# Editing a nanobody against a Vibrio GGDEF domain

A protein surface that mixes charged side chains with hydrophobic ones poses a double problem. A binder has to cover the nonpolar parts while finding partners for the polar groups it takes out of water. The target here, a GGDEF domain-containing protein from Vibrio, offers such a mixture across helices, strands and loops. The binder is a nanobody (VHH).

Target sequence, possibly a single domain of the protein: RTQGIDFHVAILDLDNFKSLNDRFGHDAGDKSLIHAVNTIKSHLLDCDLLARVGGEEFAIVLRSRSSQQALDTLETIRNALETTTVQHSGCDMSFTASIGVPQVCRLDASFEPLVKRADLALYKAKETGRNRVEFHIGEER

Starting nanobody: QVQLQESGGGLVQAGGSLRLSCAVSGIDASEYNMYWYRQAPGKQRELVAIIRSDGSTKYADSAKGRFTISRDNTKNTVYLQMDNLKPEDTAVYYCNAKVDFIGYWGQGTQVTVSS

In silico complex, binder last:
């Protein structure tokens, strides 16, 4: 259990990944996932964590930095995904990602509540236009 | 057929200005995010500026305060206004559109800034 919050959790989801697979096939989707992993990892410290939690969903844990630095890192990742390309069948393919970030509660909490709030923020990012980082503004607790 | 054609490059002295144009055909440029990239000899291509379909813009740190991306929807054309040019800005500048997961590129236009 964490002795207080010294890490930052985010959930990242690739935008419109089903449409990419439907249009260009599984090989294109697989290359896009690999590109996403490599891009995300290139902005992480050795103490940070990246885990795939779904077909196109990733959990990111950022350590050894302030909340603002973590946000800057996440925005850098989002921008890098938008502005770089992956080669497939002679085409320059590109895609974007939406990222949800939980507001950290002062309670001594496990990862599960943070991930849940990150998912809510991710849902908001998708509803407000995708290709963005959103926070969940927690009430109460 | 998505086609992008850059123009407006050339030789300019340091401190000068240039305006690059990207004529777009085959799509409505206002419906997509449009990008300017540049590539100096021996370096990787790098982002310069973005104008999104909603009109918002973003700039690389090297371009902030000096470059302005804009779009004229009636001419289906994207512009990059470059002011206070420096020798470090010397590169081939490329227009890019990302349409349905595919990146389309122009042929590029050379910008050379002499000291």
């Amino acid at each position: 259990r964490t002795q207080g919050i010294d890490f930052h959790v985010a959930i990242l989801d690739l935008d419109n990944f089903k449409s990419l697979n439907d249009r260009f096939g599984h090989d294109a989707g697989d290359k896009s996932l690999i590109h996403a992993v490599n891009t995300i990892k290139s902005h992480l410290l050795d103490c940070d964590l990246l885990a795939r939690v779904g077909g196109e969903e990733f959990a990111i844990v950022l350590r050894s930095r302030s909340s603002q630095q973590a946000l800057d890192t996440l925005e850098t990742i989002r921008n890098a995904l938008e502005t770089t390309t992956v080669q497939h069948s002679g085409c320059d393919m590109s895609f974007t990602a939406s990222i949800g970030v939980p507001q950290v509660c002062r309670l001594d909490a496990s990862f599960e509540p943070l991930v849940k709030r990150a998912d809510l923020a991710l849902y908001k990012a998708k509803e407000t236009g995708r290709n963005r980082v959103e926070f969940h503004i927690g009430e109460e607790r | 057929q998505v086609q992008l054609q850059e123009s407006g490059g050339g030789l300019v002295q340091a401190g000068g200005s240039l305006r690059l144009s990207c004529a777009v055909s085959g799509i409505d440029a206002s419906e997509y995010n449009m990008y300017w990239y540049r590539q100096a000899p021996g370096k990787q291509r790098e982002l310069v500026a973005i104008i999104r379909s909603d009109g918002s813009t973003k700039y690389a740190d090297s371009a902030k305060g000096r470059f302005t991306i804009s779009r004229d929807n009636t001419k289906n054309t994207v512009y990059l206004q470059m002011d206070n040019l420096k020798p470090e800005d010397t590169a081939v500048y490329y227009c890019n559109a990302k349409v349905d997961f595919i990146g389309y590129w122009g042929q590029g236009t050379q910008v050379t800034v002499s000291s």

All structures and outcomes below are computed predictions, and real binding may differ. Residues are numbered sequentially along each chain, with no antibody numbering scheme. Each step edits the running best and is compared with it. At the outset that is the starting nanobody, which has no reliably predicted position on the target.

## Step 1: Arg52Ile and Lys58Asp

With Arg52Ile and Lys58Asp together in the binder's CDR2, predicted affinity falls. One positive side chain becomes hydrophobic and the other negative, a substantial shift in the loop's charge. Neither design docks convincingly, so the loss cannot be traced to a contact or to either edit alone. Both are dropped.

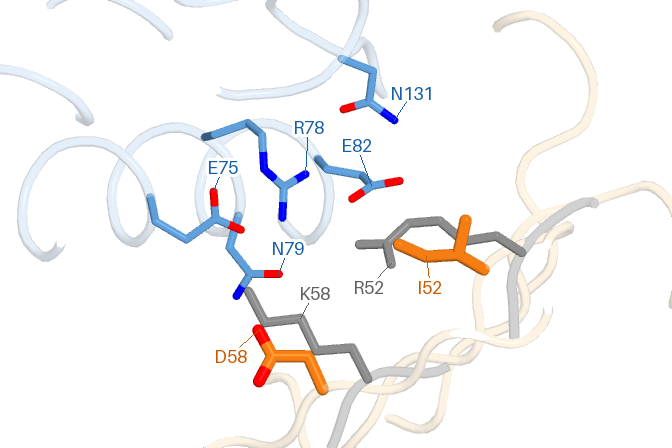
Arg52Ile and Lys58Asp are shown with target Glu75, Arg78, Asn79, Glu82 and Asn131, with old side chains gray, new ones orange and target residues blue. Only one of the repeated predictions is pictured each time, with dashes for its possible hydrogen bonds; only those that persist from model to model count as bonds in the text.

## Step 2: Asn33Arg

Asn33Arg, in CDR1, makes the modelled interface deteriorate. A short, neutral amide gives way to a long, positive side chain that needs more room and, if buried, an acidic partner. The binder's placement is uncertain before and after, so no contact explains the result. Asn33 stays.

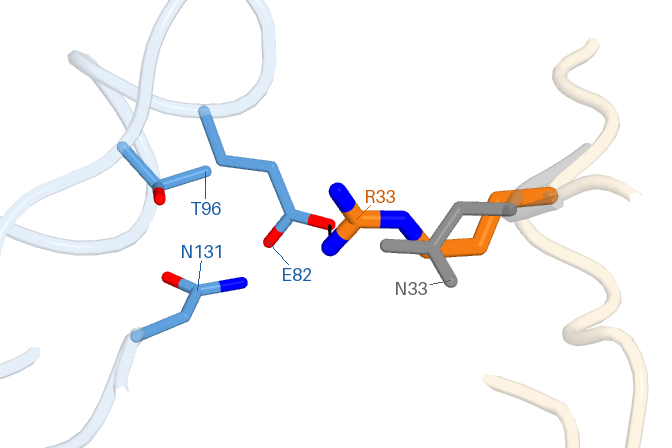
Asn33Arg is drawn with target Glu82, Thr96 and Asn131.

## Step 3: Lys98His

Predicted affinity falls with Lys98His in CDR3. Histidine is shorter and stiffer than lysine and mostly uncharged at neutral pH. Lost reach or lost charge could matter, but neither version has dependable contacts to check this against. The running best keeps Lys98.

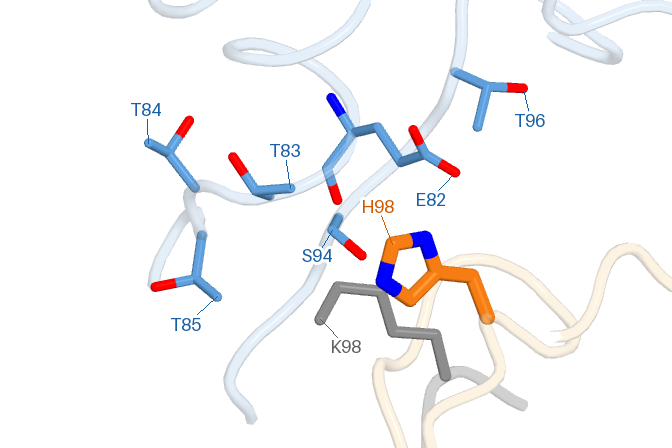
Lys98His appears with target Glu82, Thr83, Thr84, Thr85, Ser94 and Thr96.

## Step 4: Tyr35Trp

When Tyr35Trp is made in CDR1, the modelled interface deteriorates. The side chain stays aromatic but grows, and it exchanges a hydroxyl that can donate or accept hydrogen bonds for a ring NH that only donates. No trustworthy binding geometry emerges, and the edit is discarded.

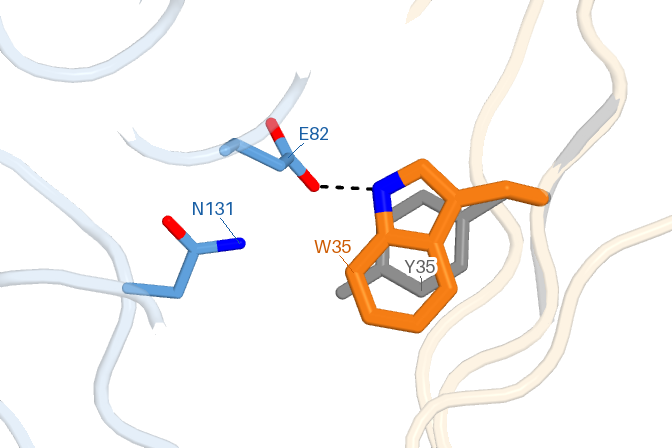
Tyr35Trp is shown with target Glu82 and Asn131, with the old binder laid onto the new pose.

## Step 5: Ile50His

Ile50His, in CDR2, lowers predicted affinity. It replaces a branched hydrocarbon with a polar ring, which is costly to bury without a hydrogen-bond partner. That is only a possible cause, since the model places neither design with confidence. Ile50 is retained.

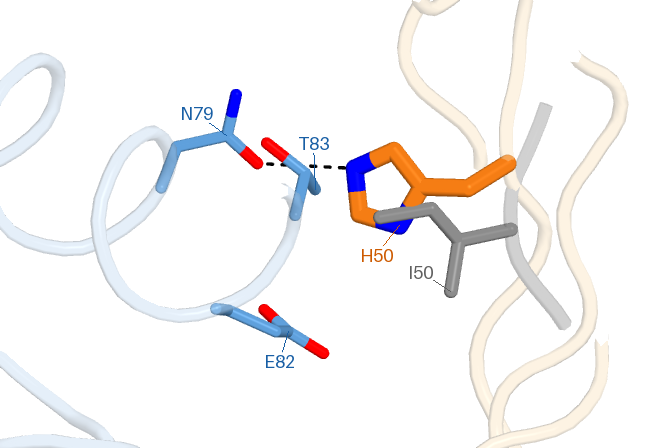
Ile50His is drawn with target Asn79, Glu82 and Thr83.

## Step 6: Asp100Gly and Phe101Tyr

The modelled interface deteriorates under the CDR3 pair Asp100Gly and Phe101Tyr. Glycine removes a negative charge and loosens the backbone, while tyrosine adds a hydroxyl to the neighbouring ring. Docking remains unresolved and the effects cannot be separated. Neither edit is kept.

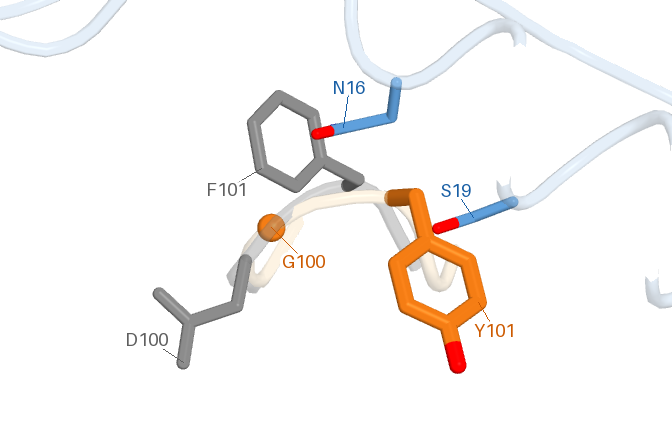
Asp100Gly and Phe101Tyr are shown with target Asn16 and Ser19, with the old binder superimposed on the new pose.

## Step 7: Ile102Ala

With Ile102Ala in CDR3, predicted affinity falls. Trimming the side chain to a methyl group leaves the loop less hydrophobic surface to offer, although no reliable complex shows what that surface might meet. The running best keeps isoleucine.

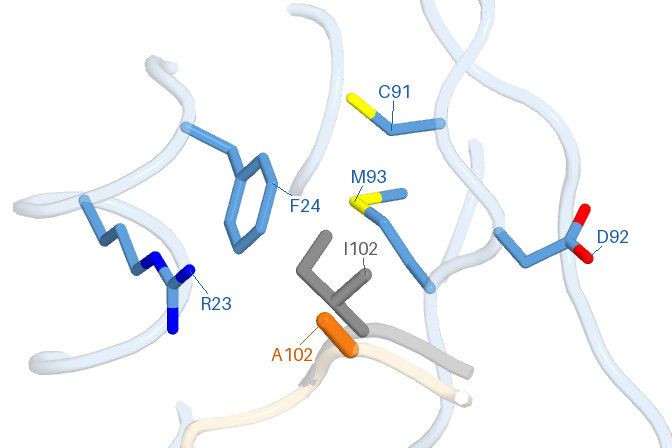
Ile102Ala appears with target Arg23, Phe24, Cys91, Asp92 and Met93.

## Step 8: Tyr35Val

Tyr35Val, in CDR1, makes the modelled interface deteriorate. Valine removes both the ring and the hydroxyl. Because the larger tryptophan also loses, tyrosine's particular shape or its hydroxyl may suit this position, though all these designs have doubtful placements. Tyr35 stays.

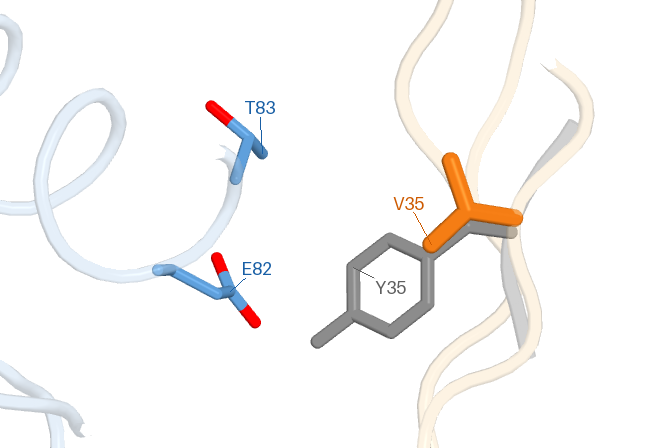
Tyr35Val is drawn with target Glu82 and Thr83.

## Step 9: Phe101Thr

Predicted affinity falls on making Phe101Thr in CDR3. A broad hydrophobic ring becomes a small, partly polar side chain with less capacity for packing. Well-defined contacts are lacking on both sides of the comparison, so the cause is open. The edit is dropped.

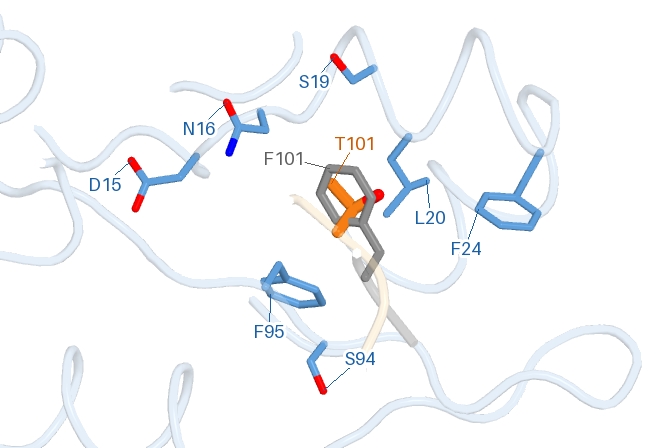
Phe101Thr is shown with target Asp15, Asn16, Ser19, Leu20, Phe24, Ser94 and Phe95.

## Step 10: Asp100Phe

After Asp100Phe in CDR3, the modelled interface deteriorates. The edit trades a carboxylate for an aromatic ring next to the binder's Phe101 and Ile102. This more hydrophobic loop still finds no credible position on the target, and Asp100 remains.

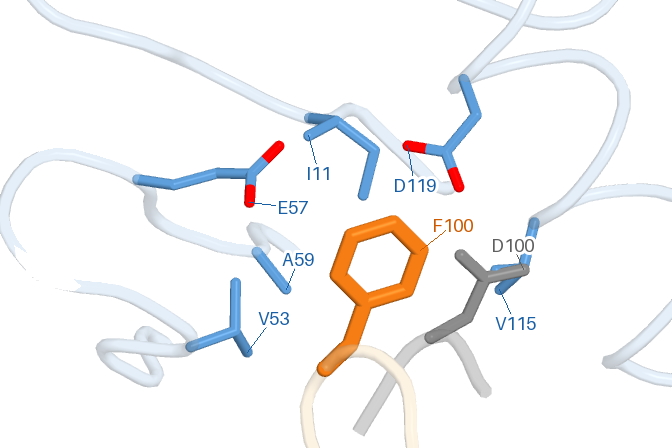
Asp100Phe is drawn with target Ile11, Val53, Glu57, Ala59, Val115 and Asp119, with the old binder laid onto the new pose.

## Step 11: Arg52Trp

Arg52Trp, in CDR2, brings predicted affinity down. A flexible, charged side chain becomes a bulky, rigid ring system. With the binder's orientation unsettled in both cases, contacts offer no explanation. The starting nanobody remains the running best.

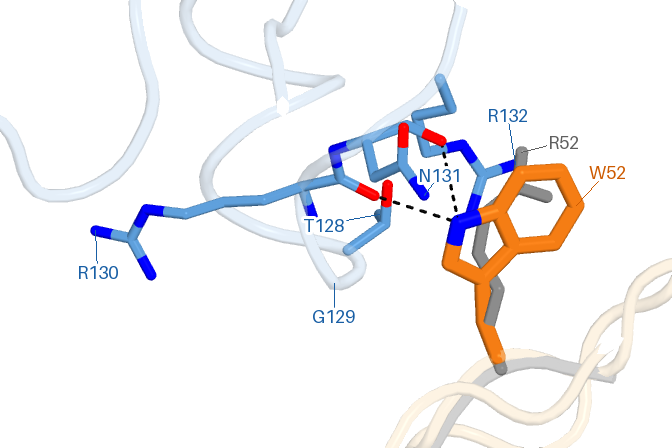
Arg52Trp appears with target Thr128, Gly129, Arg130, Asn131 and Arg132, with the old binder superimposed on the new pose.

## Step 12: Lys98Leu and Phe101His

With Lys98Leu and Phe101His together in CDR3, the modelled interface deteriorates. Position 98 loses its charge and its side-chain hydrogen bonding, while position 101 gets a smaller, more polar ring. No dependable complex forms, and either edit could be responsible. Both are discarded.

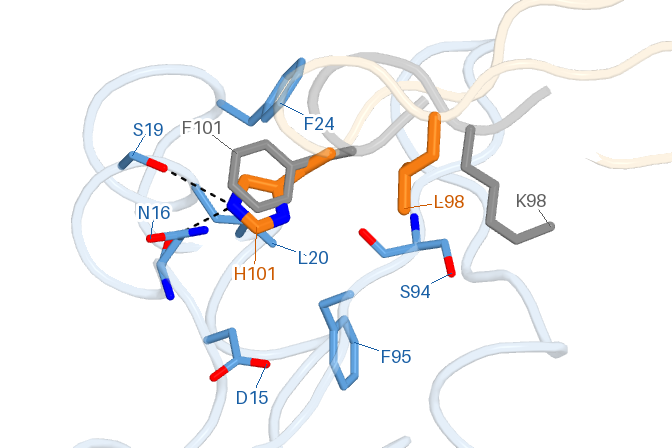
Lys98Leu and Phe101His are shown with target Asp15, Asn16, Ser19, Leu20, Phe24, Ser94 and Phe95.

## Step 13: Arg52His and Gly103His

With Arg52His in CDR2 and Gly103His in CDR3, the modelled interface improves. Where the running best has no reliable placement, this design docks in a defined way. The binder's His52 hydrogen-bonds to target Glu82. Its His103 rests against target Thr85, Asp92, Met93 and Ser94, hydrogen-bonding to Ser94 and pairing backbone to backbone with Asp92.

Histidine combines a flat packing surface with nitrogens that can donate or accept hydrogen bonds, which plausibly suits this partly polar patch. Glycine has no side chain to offer it. Neither edit is tested alone, so the gain belongs to the pair, and both enter the running best.

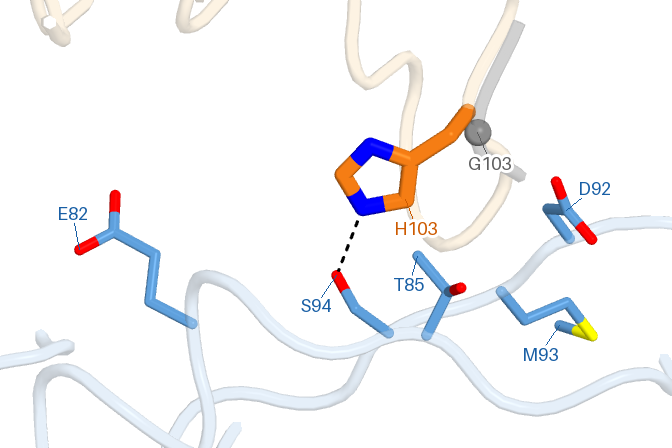
Gly103His is drawn with target Glu82, Thr85, Asp92, Met93 and Ser94.

## Step 14: Asp100Tyr

Predicted affinity falls with Asp100Tyr in CDR3. In the running best, the binder's Asp100 forms a salt bridge with Arg23 on a target helix. Neutral tyrosine cannot supply that charge pairing, and the edited binder loses its well-defined position. The carboxylate probably helps hold the loop in place, which also fits the earlier losses with phenylalanine and, in a pair of edits, glycine. Asp100 is kept.

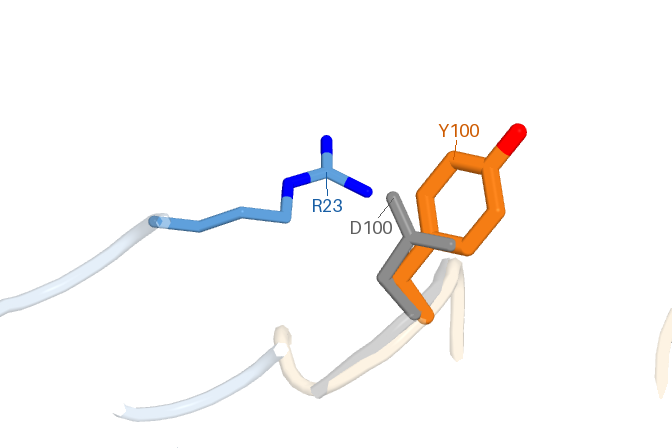
Asp100Tyr is shown with target Arg23.

## Step 15: Asp54Asn and Phe101Leu

Combining Asp54Asn in CDR2 with Phe101Leu in CDR3 makes the modelled interface deteriorate sharply. Beforehand, the binder's Asp54 has no consistent contact with the target. Its Phe101 nestles among target Asn16, Leu20, Phe24, Met93 and Phe95 and shares a backbone hydrogen bond with Ser94. Afterwards, the binder can no longer be placed reliably.

Leucine is hydrophobic but smaller and not flat, so it may fill this largely nonpolar patch less well. However, Asp54Asn also removes a charge, and the step cannot apportion the loss. Neither edit is carried forward.

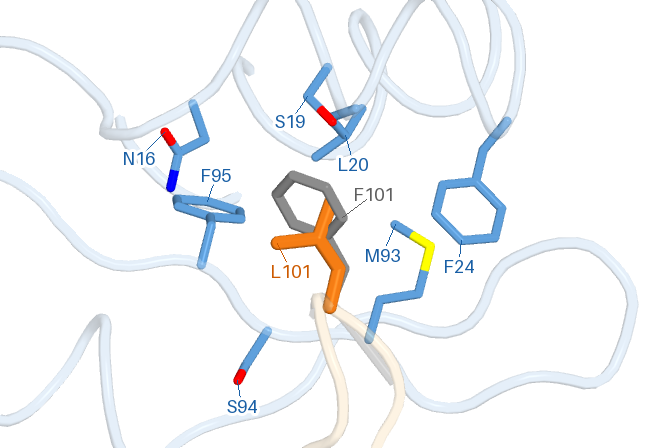
Phe101Leu appears with target Asn16, Ser19, Leu20, Phe24, Met93, Ser94 and Phe95.

## Step 16: Ser56Ile

Ser56Ile, in CDR2, makes predicted affinity rise by a large margin. Neither the serine nor the isoleucine makes lasting contact with the target. The new contact lies elsewhere in the loop, where the binder's His52 now packs against target Glu82 in addition to hydrogen-bonding with it.

A branched side chain may restrict CDR2 to a more suitable shape, but the contacts do not account for a gain this large. Ile56 joins the running best.

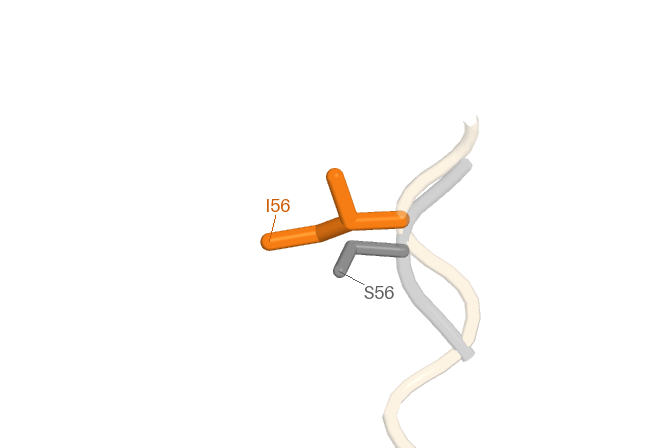
Ser56Ile is shown with no target residue close enough to be drawn.

## Step 17: Lys98Arg

The modelled interface improves with Lys98Arg in CDR3. Like the lysine, the binder's Arg98 hydrogen-bonds to both the backbone and the side chain of target Ser94. Nearby, the binder's His103 gains a hydrogen bond to the backbone of target Glu82.

Arginine keeps the positive charge and spreads its donors over a flat group, which may settle the loop more favorably. A preference for a long, positive donor would also fit the earlier losses with histidine and, in a pair of edits, leucine. Arg98 is carried forward.

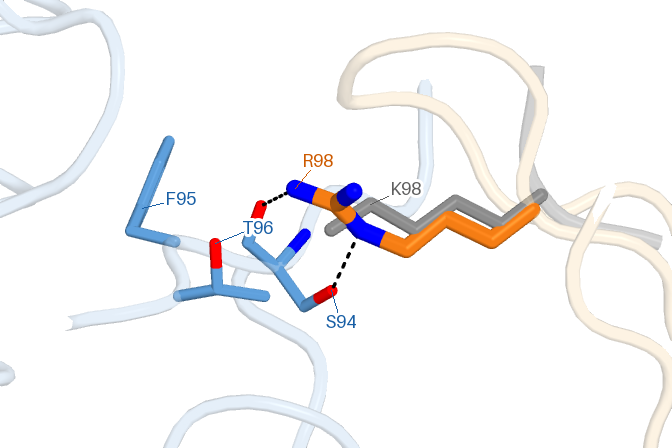
Lys98Arg is drawn with target Ser94, Phe95 and Thr96.

## The resulting design

The best design overall carries Arg52His, Ser56Ile, Lys98Arg and Gly103His. Its predicted affinity is far above that of the starting nanobody, and its interface is modelled with confidence.

Final nanobody: QVQLQESGGGLVQAGGSLRLSCAVSGIDASEYNMYWYRQAPGKQRELVAIIHSDGITKYADSAKGRFTISRDNTKNTVYLQMDNLKPEDTAVYYCNARVDFIHYWGQGTQVTVSS

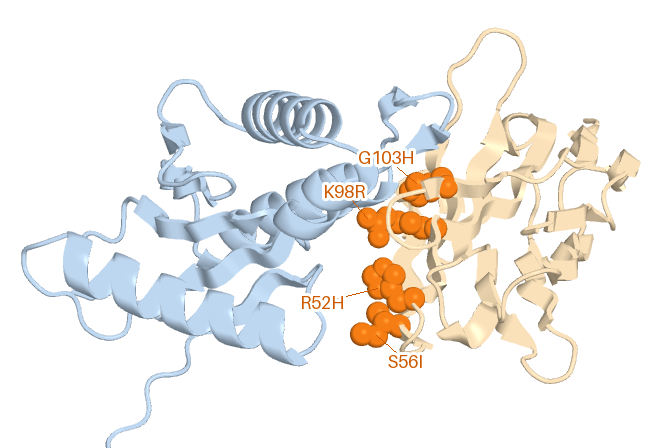
The whole final complex is shown with the target pale blue, the binder pale orange and the side chains that differ from the start as orange spheres.

## What this target wants from a binder

The predictions favor a CDR3 that joins hydrophobic packing to hydrogen bonding. The binder's aromatic Phe101 covers target Asn16, Leu20, Phe24 and Met93, and its aliphatic Ile102 meets Phe24, Cys91 and Met93. The backbones of binder positions 101 and 103 pair with target Ser94 and Asp92, respectively. Around them, the favored side chains are an arginine at 98 for target Ser94, an aspartate at 100 for target Arg23, and a histidine at 103 that both packs and hydrogen-bonds.

On the target helix bearing Glu82, the model favors neutral hydrogen-bond donors: the binder's Asn33, Tyr35 and His52 all engage that glutamate. Hydrophobic Leu47 and Ile50 of the binder lie against target Thr83. Framework Tyr37 hydrogen-bonds to the backbone of that threonine, and framework Trp105 to target Asp92.

In CDR2, the binder's Asp54 forms a salt bridge with target Arg132 in the final model, and its Lys58 forms one with target Glu75, though close to the like-charged Arg78. Neither position is tested alone. Isoleucine is favored over serine at 56 despite sitting outside the interface.

The predictions argue against removing the acid at binder position 100 or replacing the phenylalanine at 101, although most edits at 101 come in pairs. They also disfavor shortening Ile102, resizing Tyr35, making position 50 polar, and placing arginine at 33, tryptophan at 52 or histidine at 98. This second group of cautions is less certain, because it comes from designs with no reliable position on the target.